Mutating a nanobody against a DUF4286 family protein

The target was a DUF4286 family protein from Pseudomonadota.

Target sequence: MSVAPHLLVVAVQVDPAVEKDWNDWYDKVHLPDIAGCPGFLSGARYQSVDEKGERHYLTVYELSNPDALKTSEFAKLRGWGPFVGKVTYTSRCYSRLTGEKAGS

Starting nanobody, numbered sequentially rather than by an antibody scheme: DVQLQESGGGLVQAGGSLRLSCAASGSILSFFEVGWWRQAPGKEREFVARILLGDIIDLADSVKGRFTISIDSAENTLALQMNRLKPEDTAVYYCFADLNREYWGQGTQVTVSS

Modelled complex:
Amino acid sequence: MSVAPHLLVVAVQVDPAVEKDWNDWYDKVHLPDIAGCPGFLSGARYQSVDEKGERHYLTVYELSNPDALKTSEFAKLRGWGPFVGKVTYTSRCYSRLTGEKAGS
Amino acid sequence: DVQLQESGGGLVQAGGSLRLSCAASGSILSFFEVGWWRQAPGKEREFVARILLGDIIDLADSVKGRFTISIDSAENTLALQMNRLKPEDTAVYYCFADLNREYWGQGTQVTVSS
Repeated sequence: MSVAPHLLVVAVQVDPAVEKDWNDWYDKVHLPDIAGCPGFLSGARYQSVDEKGERHYLTVYELSNPDALKTSEFAKLRGWGPFVGKVTYTSRCYSRLTGEKAGS
Repeated sequence: DVQLQESGGGLVQAGGSLRLSCAASGSILSFFEVGWWRQAPGKEREFVARILLGDIIDLADSVKGRFTISIDSAENTLALQMNRLKPEDTAVYYCFADLNREYWGQGTQVTVSS
């Protein structure tokens, strides 16, 4: 698989009271929905725990072009649905500078 | 950073009308979503109305036909016209915007007396 030309990177912390339900919704509904939008090539979720024991989530969507973020399909599906107000997040679109594929 | 400030709340009799306004420090047409949420005492915050991409309007079923959402691009404000108000509409109303994170106003109280 080639290295994608663009990424949408979403960094999230979620209210612990809804974390389980939010993860289930994200995995079963939100990730497939967003990754199925025009211009989205793939999506993957990651987690990390910081030195204070707090959990951080990261979603990386591979995009064919940055205009993927400007479609009505994406606009209607983005956002936190029933979890609006219960997440703290930021997002940013990155364009590839260089790419290297491991293992040949 | 984006700041949102609501105005126009107050006390009104059932069947009456109010118009809420939200001033934004950044261009309101630049957001993926702008809208209104409300929270009644002891309840979860609930969706009321939104505009996507400055164009696509979405309303909660409970307010369809009674509420109208609009953007005044000249004043850079989001408005919610609330008609035929019911006691069930009593809540704190929050302006909401979403671009690269969620932005919330501080809220304005709407009280509908029977």

All structures and changes in binding described here were computed predictions, not measurements.

Variant 1. Following R50P, the binder was predicted to bind the target much more weakly than the starting design. R50, in the binder's CDR2, had only grazed target K76, yet with proline there the binder could not be placed reliably on the target. So faint a contact hardly explained the loss. Proline restricts the backbone and lacks an amide hydrogen, so it may have distorted the strand leading into the CDR2 loop. The starting design remained the current lead.

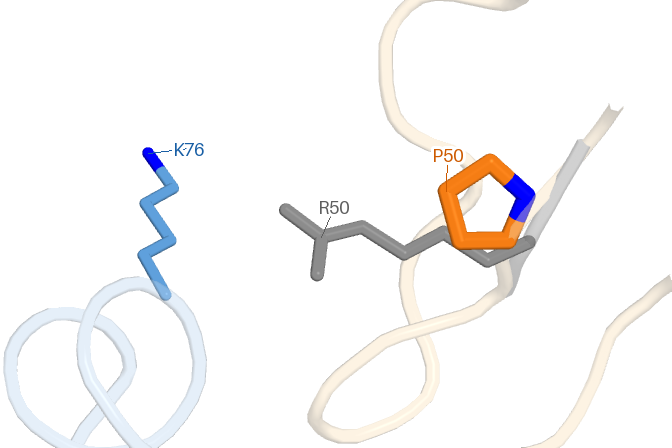
R50P is shown near target K76, with the variant laid onto the earlier design's pose, the old side chain in gray, the new one in orange and the target residue in blue. These views use one predicted model apiece and draw its polar contacts as dashes; the description keeps to bonds found in a majority of the models.

Variant 2. With D98E/R101K, both in CDR3, the binder ranked below the current lead in predicted binding. Binder D98 had rested against target R78 and Y89, forming a salt bridge with the arginine and a hydrogen bond with the tyrosine, while binder R101 had made a backbone hydrogen bond to the same Y89. The variant had no dependable binding pose. Both mutations preserved charge, which suggested that side-chain length or shape mattered at one or both sites. Neither was kept.

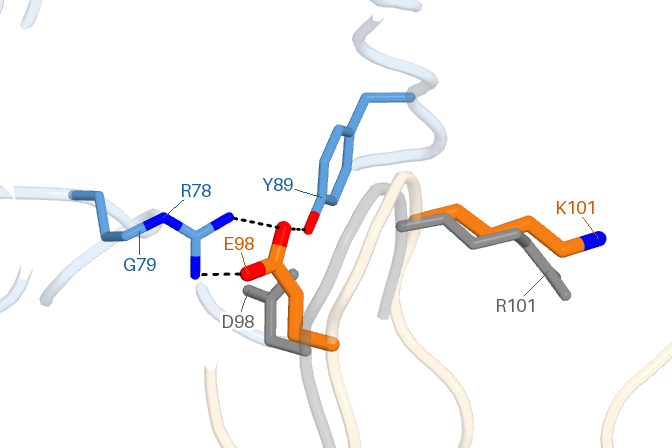
D98E/R101K is shown with target R78, G79 and Y89.

Variant 3. Taken alone, the L99W variant was expected to bind about as tightly as the current lead. The leucine in CDR3 had only brushed target R78, Y89 and S91, and tryptophan did the same. A larger hydrophobic side chain generally helps when it has a surface to bury itself against, and this one apparently found little. Leucine was retained.

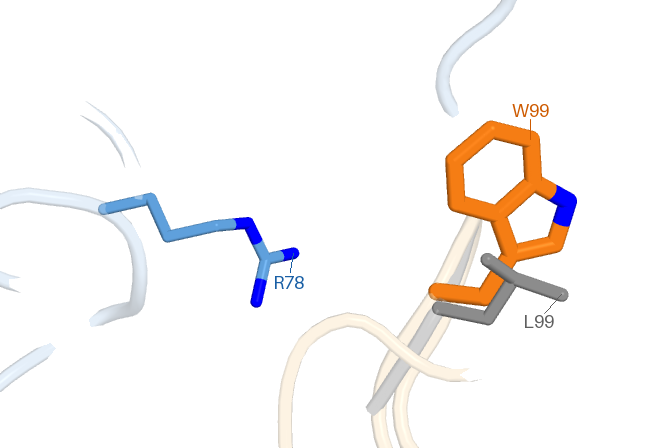
L99W is shown beside target R78.

Variant 4. Taken as a pair, F32R/F96M appeared to disfavor binding strongly in the prediction. F32, in the binder's CDR1, had lain against target L69, F74 and R78, and F96, in CDR3, against target V84. No reliable complex emerged after the change. Arginine may have been a poor match for a partly hydrophobic patch that already carried a positive charge, or methionine a poor substitute for the ring at position 96. Their effects could not be separated, and both were dropped.

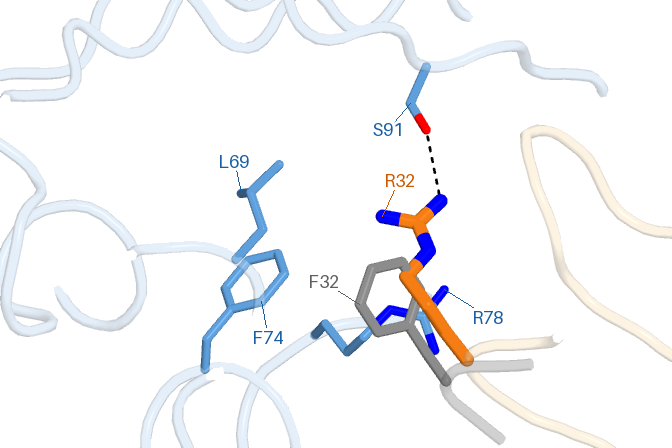
F32R is shown with target L69, F74, R78 and S91.

Variant 5. For this binder, F32S helped predicted binding. Serine stayed in contact with target R78 but gave up the phenylalanine's contacts with target L69 and F74. The contacts therefore did not explain the gain, although it was possible that the phenyl ring had fitted this site imperfectly. F32S was carried forward in the current lead.

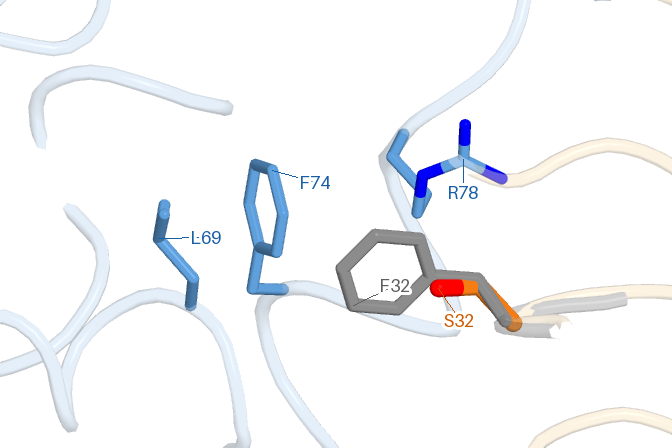
F32S is shown with target L69, F74 and R78.

Variant 6. The binder was next modified by F96L, and its predicted affinity fell. The phenylalanine at the base of CDR3 had reached target V84, whereas leucine made no consistent contact with the target. Binder E102 also lost its packing against target W80 and V84 and its hydrogen bond to the backbone of target G85. The ring thus seemed both to cover a hydrophobic spot and to help position the far end of CDR3. F96 was retained.

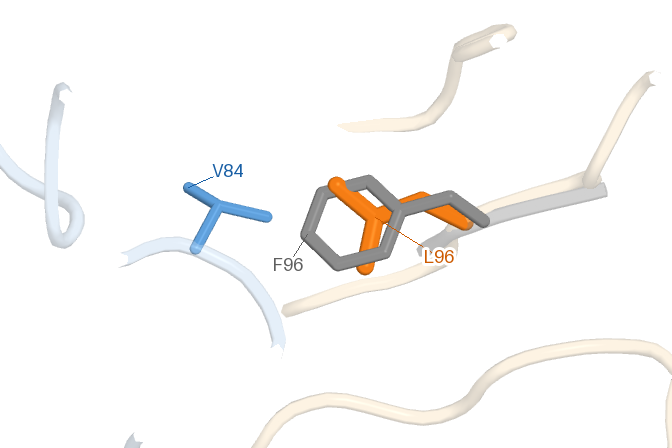
F96L is shown beside target V84.

Variant 7. Following D98G, the binder was predicted to bind far more weakly than the current lead. Glycine removed the side chain that had formed the salt bridge with target R78 and the hydrogen bond with target Y89, and the binder no longer settled into a trustworthy pose. Along with variant 2, this suggested that the short, negatively charged aspartate anchored CDR3, although the flexibility of glycine could also have contributed. The mutation was discarded.

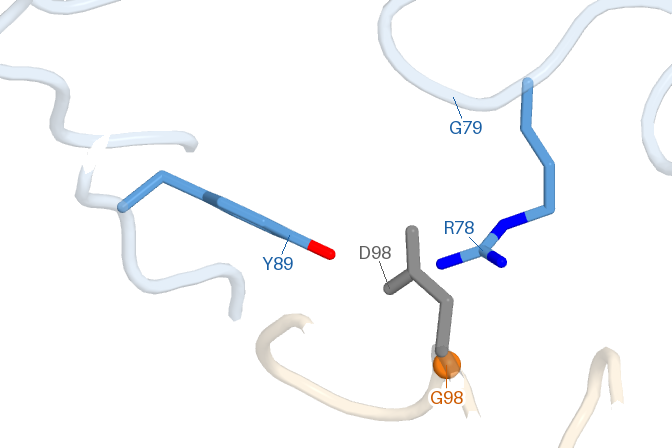
D98G is shown with target R78, G79 and Y89.

Variant 8. With R101A, the binder ranked below the current lead in computed binding. Alanine preserved the backbone hydrogen bond to target Y89, but lost the packing against target T90 that arginine made in the current lead. A methyl group was probably too short to replace the long arginine side chain along this target strand. R101 stayed.

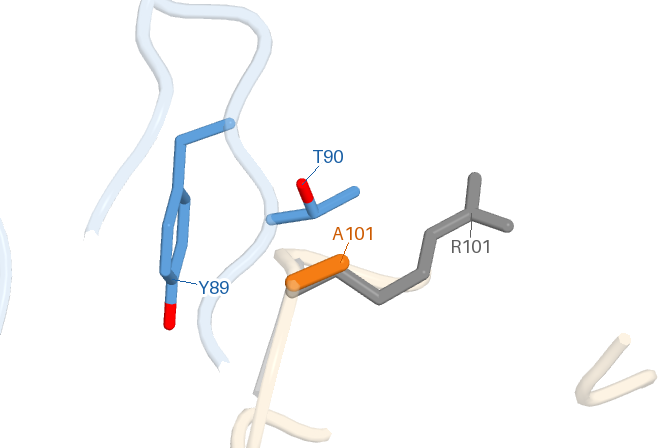
R101A is shown with target Y89 and T90.

Variant 9. Taken alone, the N100R variant was expected to bind less tightly than the current lead. This CDR3 position kept its backbone-to-backbone hydrogen bond with target S91, and arginine added packing against that residue. Elsewhere, however, binder E102 lost its packing against target W80 and V84. Accommodating the arginine may have shifted the loop at a cost greater than the local gain, and the mutation was not kept.

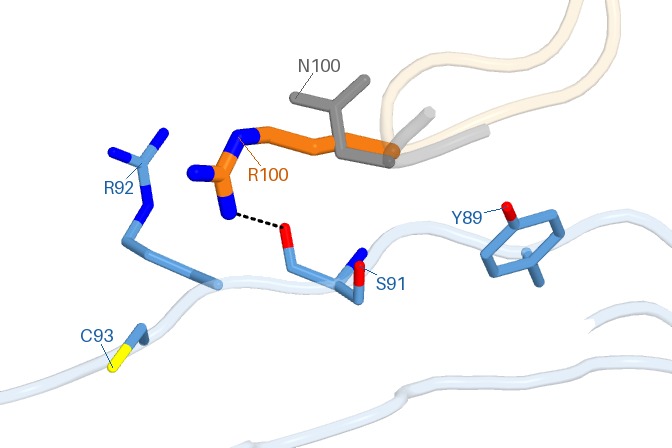
N100R is shown with target Y89, S91, R92 and C93.

Variant 10. Taken together, L53F/F96Y appeared to disfavor modelled binding strongly. Binder L53, in CDR2, had sat against target A75, and binder F96 against target V84, but the variant could not be positioned with any certainty. Both mutations enlarged a side chain facing a small nonpolar residue, and tyrosine also added a polar hydroxyl. Crowding at either site was a plausible cause. The current lead was unchanged.

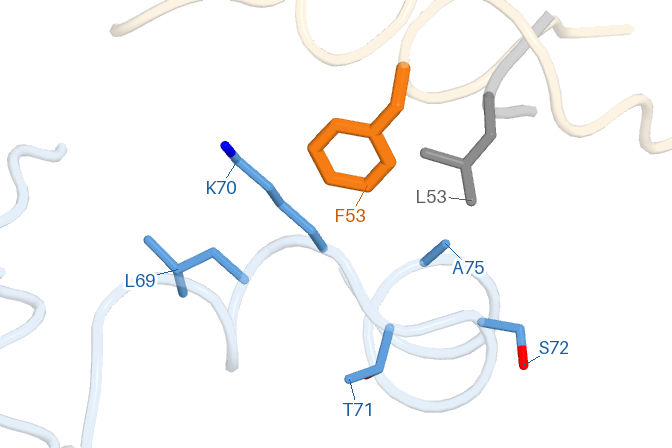
L53F is shown with target L69, K70, T71, S72 and A75.

Variant 11. For this binder, S32W/L99Y helped predicted binding. Whereas binder S32 had touched only target R78, W32 lay against target F74 and R78 and formed a hydrogen bond to the backbone of target L69. Binder Y99 made no lasting contact in place of leucine's marginal ones, and binder E102 lost its packing against target V84. The new contacts pointed toward W32, whose indole offers both a broad face and a hydrogen bond donor that phenylalanine lacks, but no variant isolated its contribution. Both mutations entered the current lead.

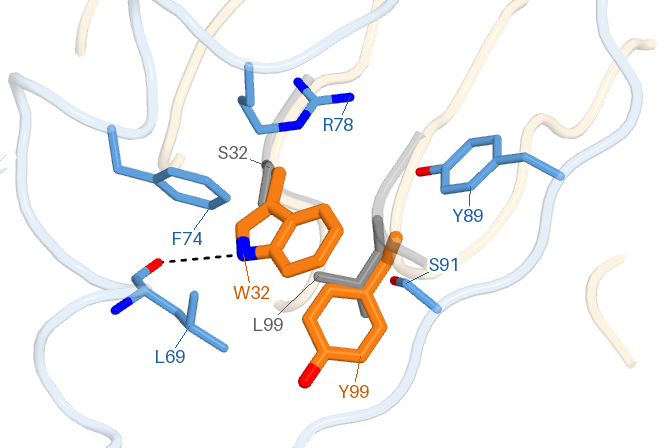
S32W/L99Y is shown with target L69, F74, R78, Y89 and S91.

Variant 12. The binder was then modified by R101K, and its computed affinity fell sharply. Arginine had made a backbone hydrogen bond to target Y89 and leaned on target T90, whereas lysine merely skimmed Y89. Since both residues are positive, charge alone was evidently insufficient, and the reach or flat guanidinium group of arginine probably mattered. The mutation was rejected.

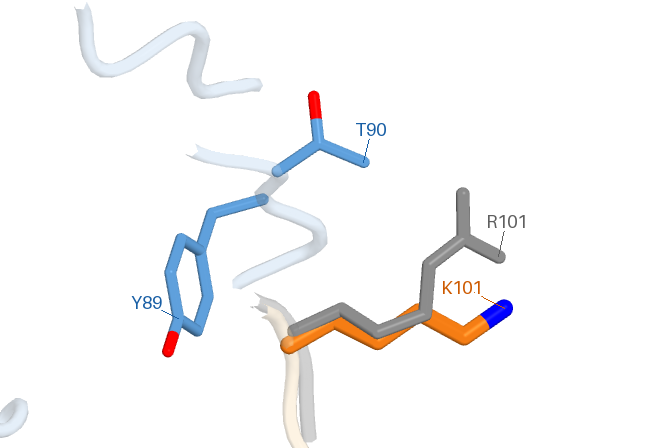
R101K is shown with target Y89 and T90.

Variant 13. Following I56V/R101Y, the binder was predicted to bind much more weakly than the current lead. Shortening binder I56 in CDR2 reduced its packing against target K76 to a glancing touch. Tyrosine at binder position 101 lost the hydrogen bond to target Y89 and the contact with target T90, only brushing Y89. Binder E102 regained contact with target V84, but this did not compensate. The result fitted a preference for arginine at 101, though I56V may have shared the blame. Neither mutation was kept.

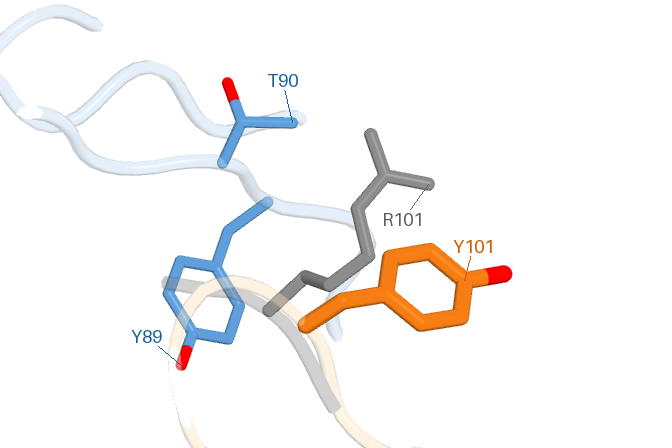
R101Y is shown with target Y89 and T90.

Variant 14. With N100W, the binder ranked above the current lead in predicted binding. Asparagine had engaged only target S91, through packing and a hydrogen bond between the backbones. Tryptophan preserved these, added further backbone hydrogen bonding to S91, and spread across target L8, L69, R92 and C93. Its large ring probably buried nonpolar surface that asparagine could not reach. Binder R101 lost its backbone hydrogen bond to target Y89, so that bond appeared dispensable in this setting. N100W joined the current lead.

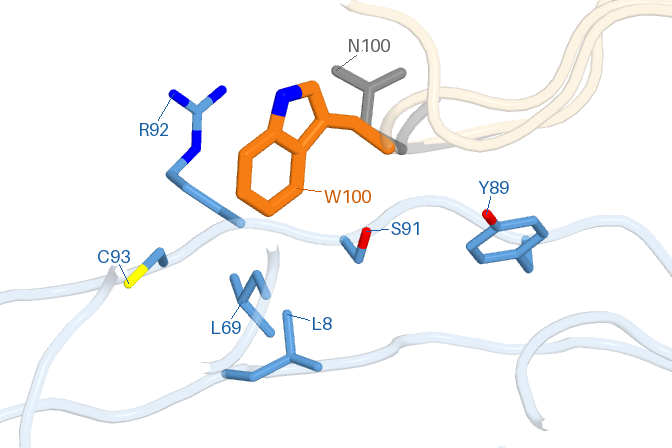
N100W is shown with target L8, L69, Y89, S91, R92 and C93.

Variant 15. Taken as a whole, the L53I/W100D variant was expected to bind far less tightly than the current lead. Binder D100 kept only the backbone pairing with target S91, and binder I53 scarcely reached target A75, against which leucine had packed. Binder L52 also came away from target A75 and K76, while binder E102 regained target V84. A small charged residue was probably ill suited to the patch that tryptophan had covered, but the loosening of CDR2 could have mattered too. Both mutations were dropped.

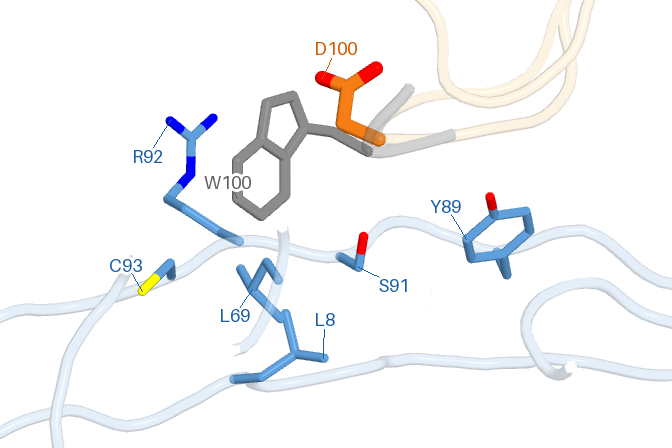
W100D is shown with target L8, L69, Y89, S91, R92 and C93.

Variant 16. Taken on its own, L52I appeared to disfavor predicted binding. The leucine in CDR2 had contacted target A75 and K76, whereas isoleucine reached only A75, and binder W32 lost its hydrogen bond to the backbone of target L69. The two side chains are the same size, but isoleucine branches closer to the backbone, which may have altered how the binder sat on the target helix. L52 was retained.

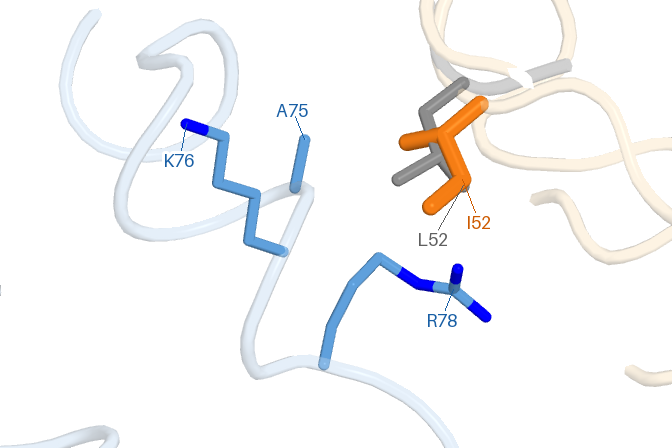
L52I is shown with target A75, K76 and R78.

The best design overall was variant 14, which differed from the start by F32W/L99Y/N100W. It ranked far above the starting nanobody in predicted binding, and its interface was modelled with confidence.

Final sequence: DVQLQESGGGLVQAGGSLRLSCAASGSILSFWEVGWWRQAPGKEREFVARILLGDIIDLADSVKGRFTISIDSAENTLALQMNRLKPEDTAVYYCFADYWREYWGQGTQVTVSS

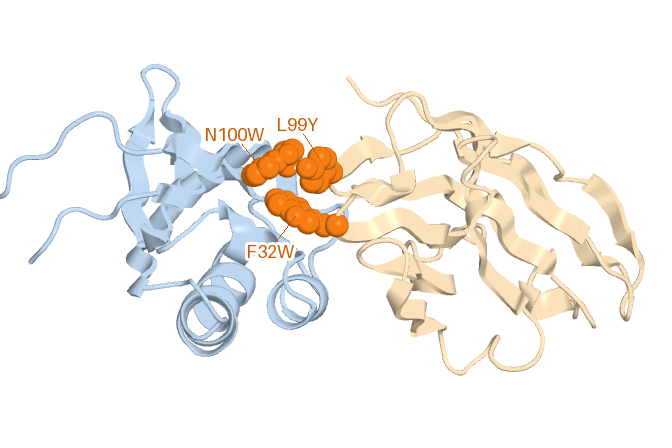
The whole final complex is shown with the target in pale blue, the binder in pale orange and the side chains that differ from the start as orange spheres.

Against this target, the predictions favored a CDR3 that combined hydrophobic cover with precisely placed polar groups. They preferred tryptophan at binder position 100, covering target L8, L69 and the strand from S91 to C93, and aspartate at 98, paired with target R78 and Y89. They also preferred arginine at 101, against target T90, and phenylalanine at 96, against target V84. In CDR1, tryptophan at 32 met target L69, F74 and R78, although its benefit was seen only together with L99Y. Bulk alone was not the rule there, since serine had outranked phenylalanine. Binder position 99 made little contact and tolerated aromatic residues.

In CDR2, the predictions favored keeping the aliphatic L52, L53 and I56 against the target helix bearing S72, A75 and K76. The final interface also included binder W37 and W104 against target V84, binder E102 against target W80 and Y89, and salt bridges from binder E33 to target R78 and from binder E44 to target K86, but none of these binder positions was varied.

The predictions argued against proline at binder position 50, isoleucine at 52, leucine at 96, glycine at 98, arginine at 100, and alanine or lysine at 101. Arginine at 32, aspartate at 100 and the other mutations seen only in unsuccessful pairs were suspect on weaker evidence. At the positions that carried this interface, preserving charge or hydrophobicity was often not enough, and the predictions favored a particular side-chain shape as well.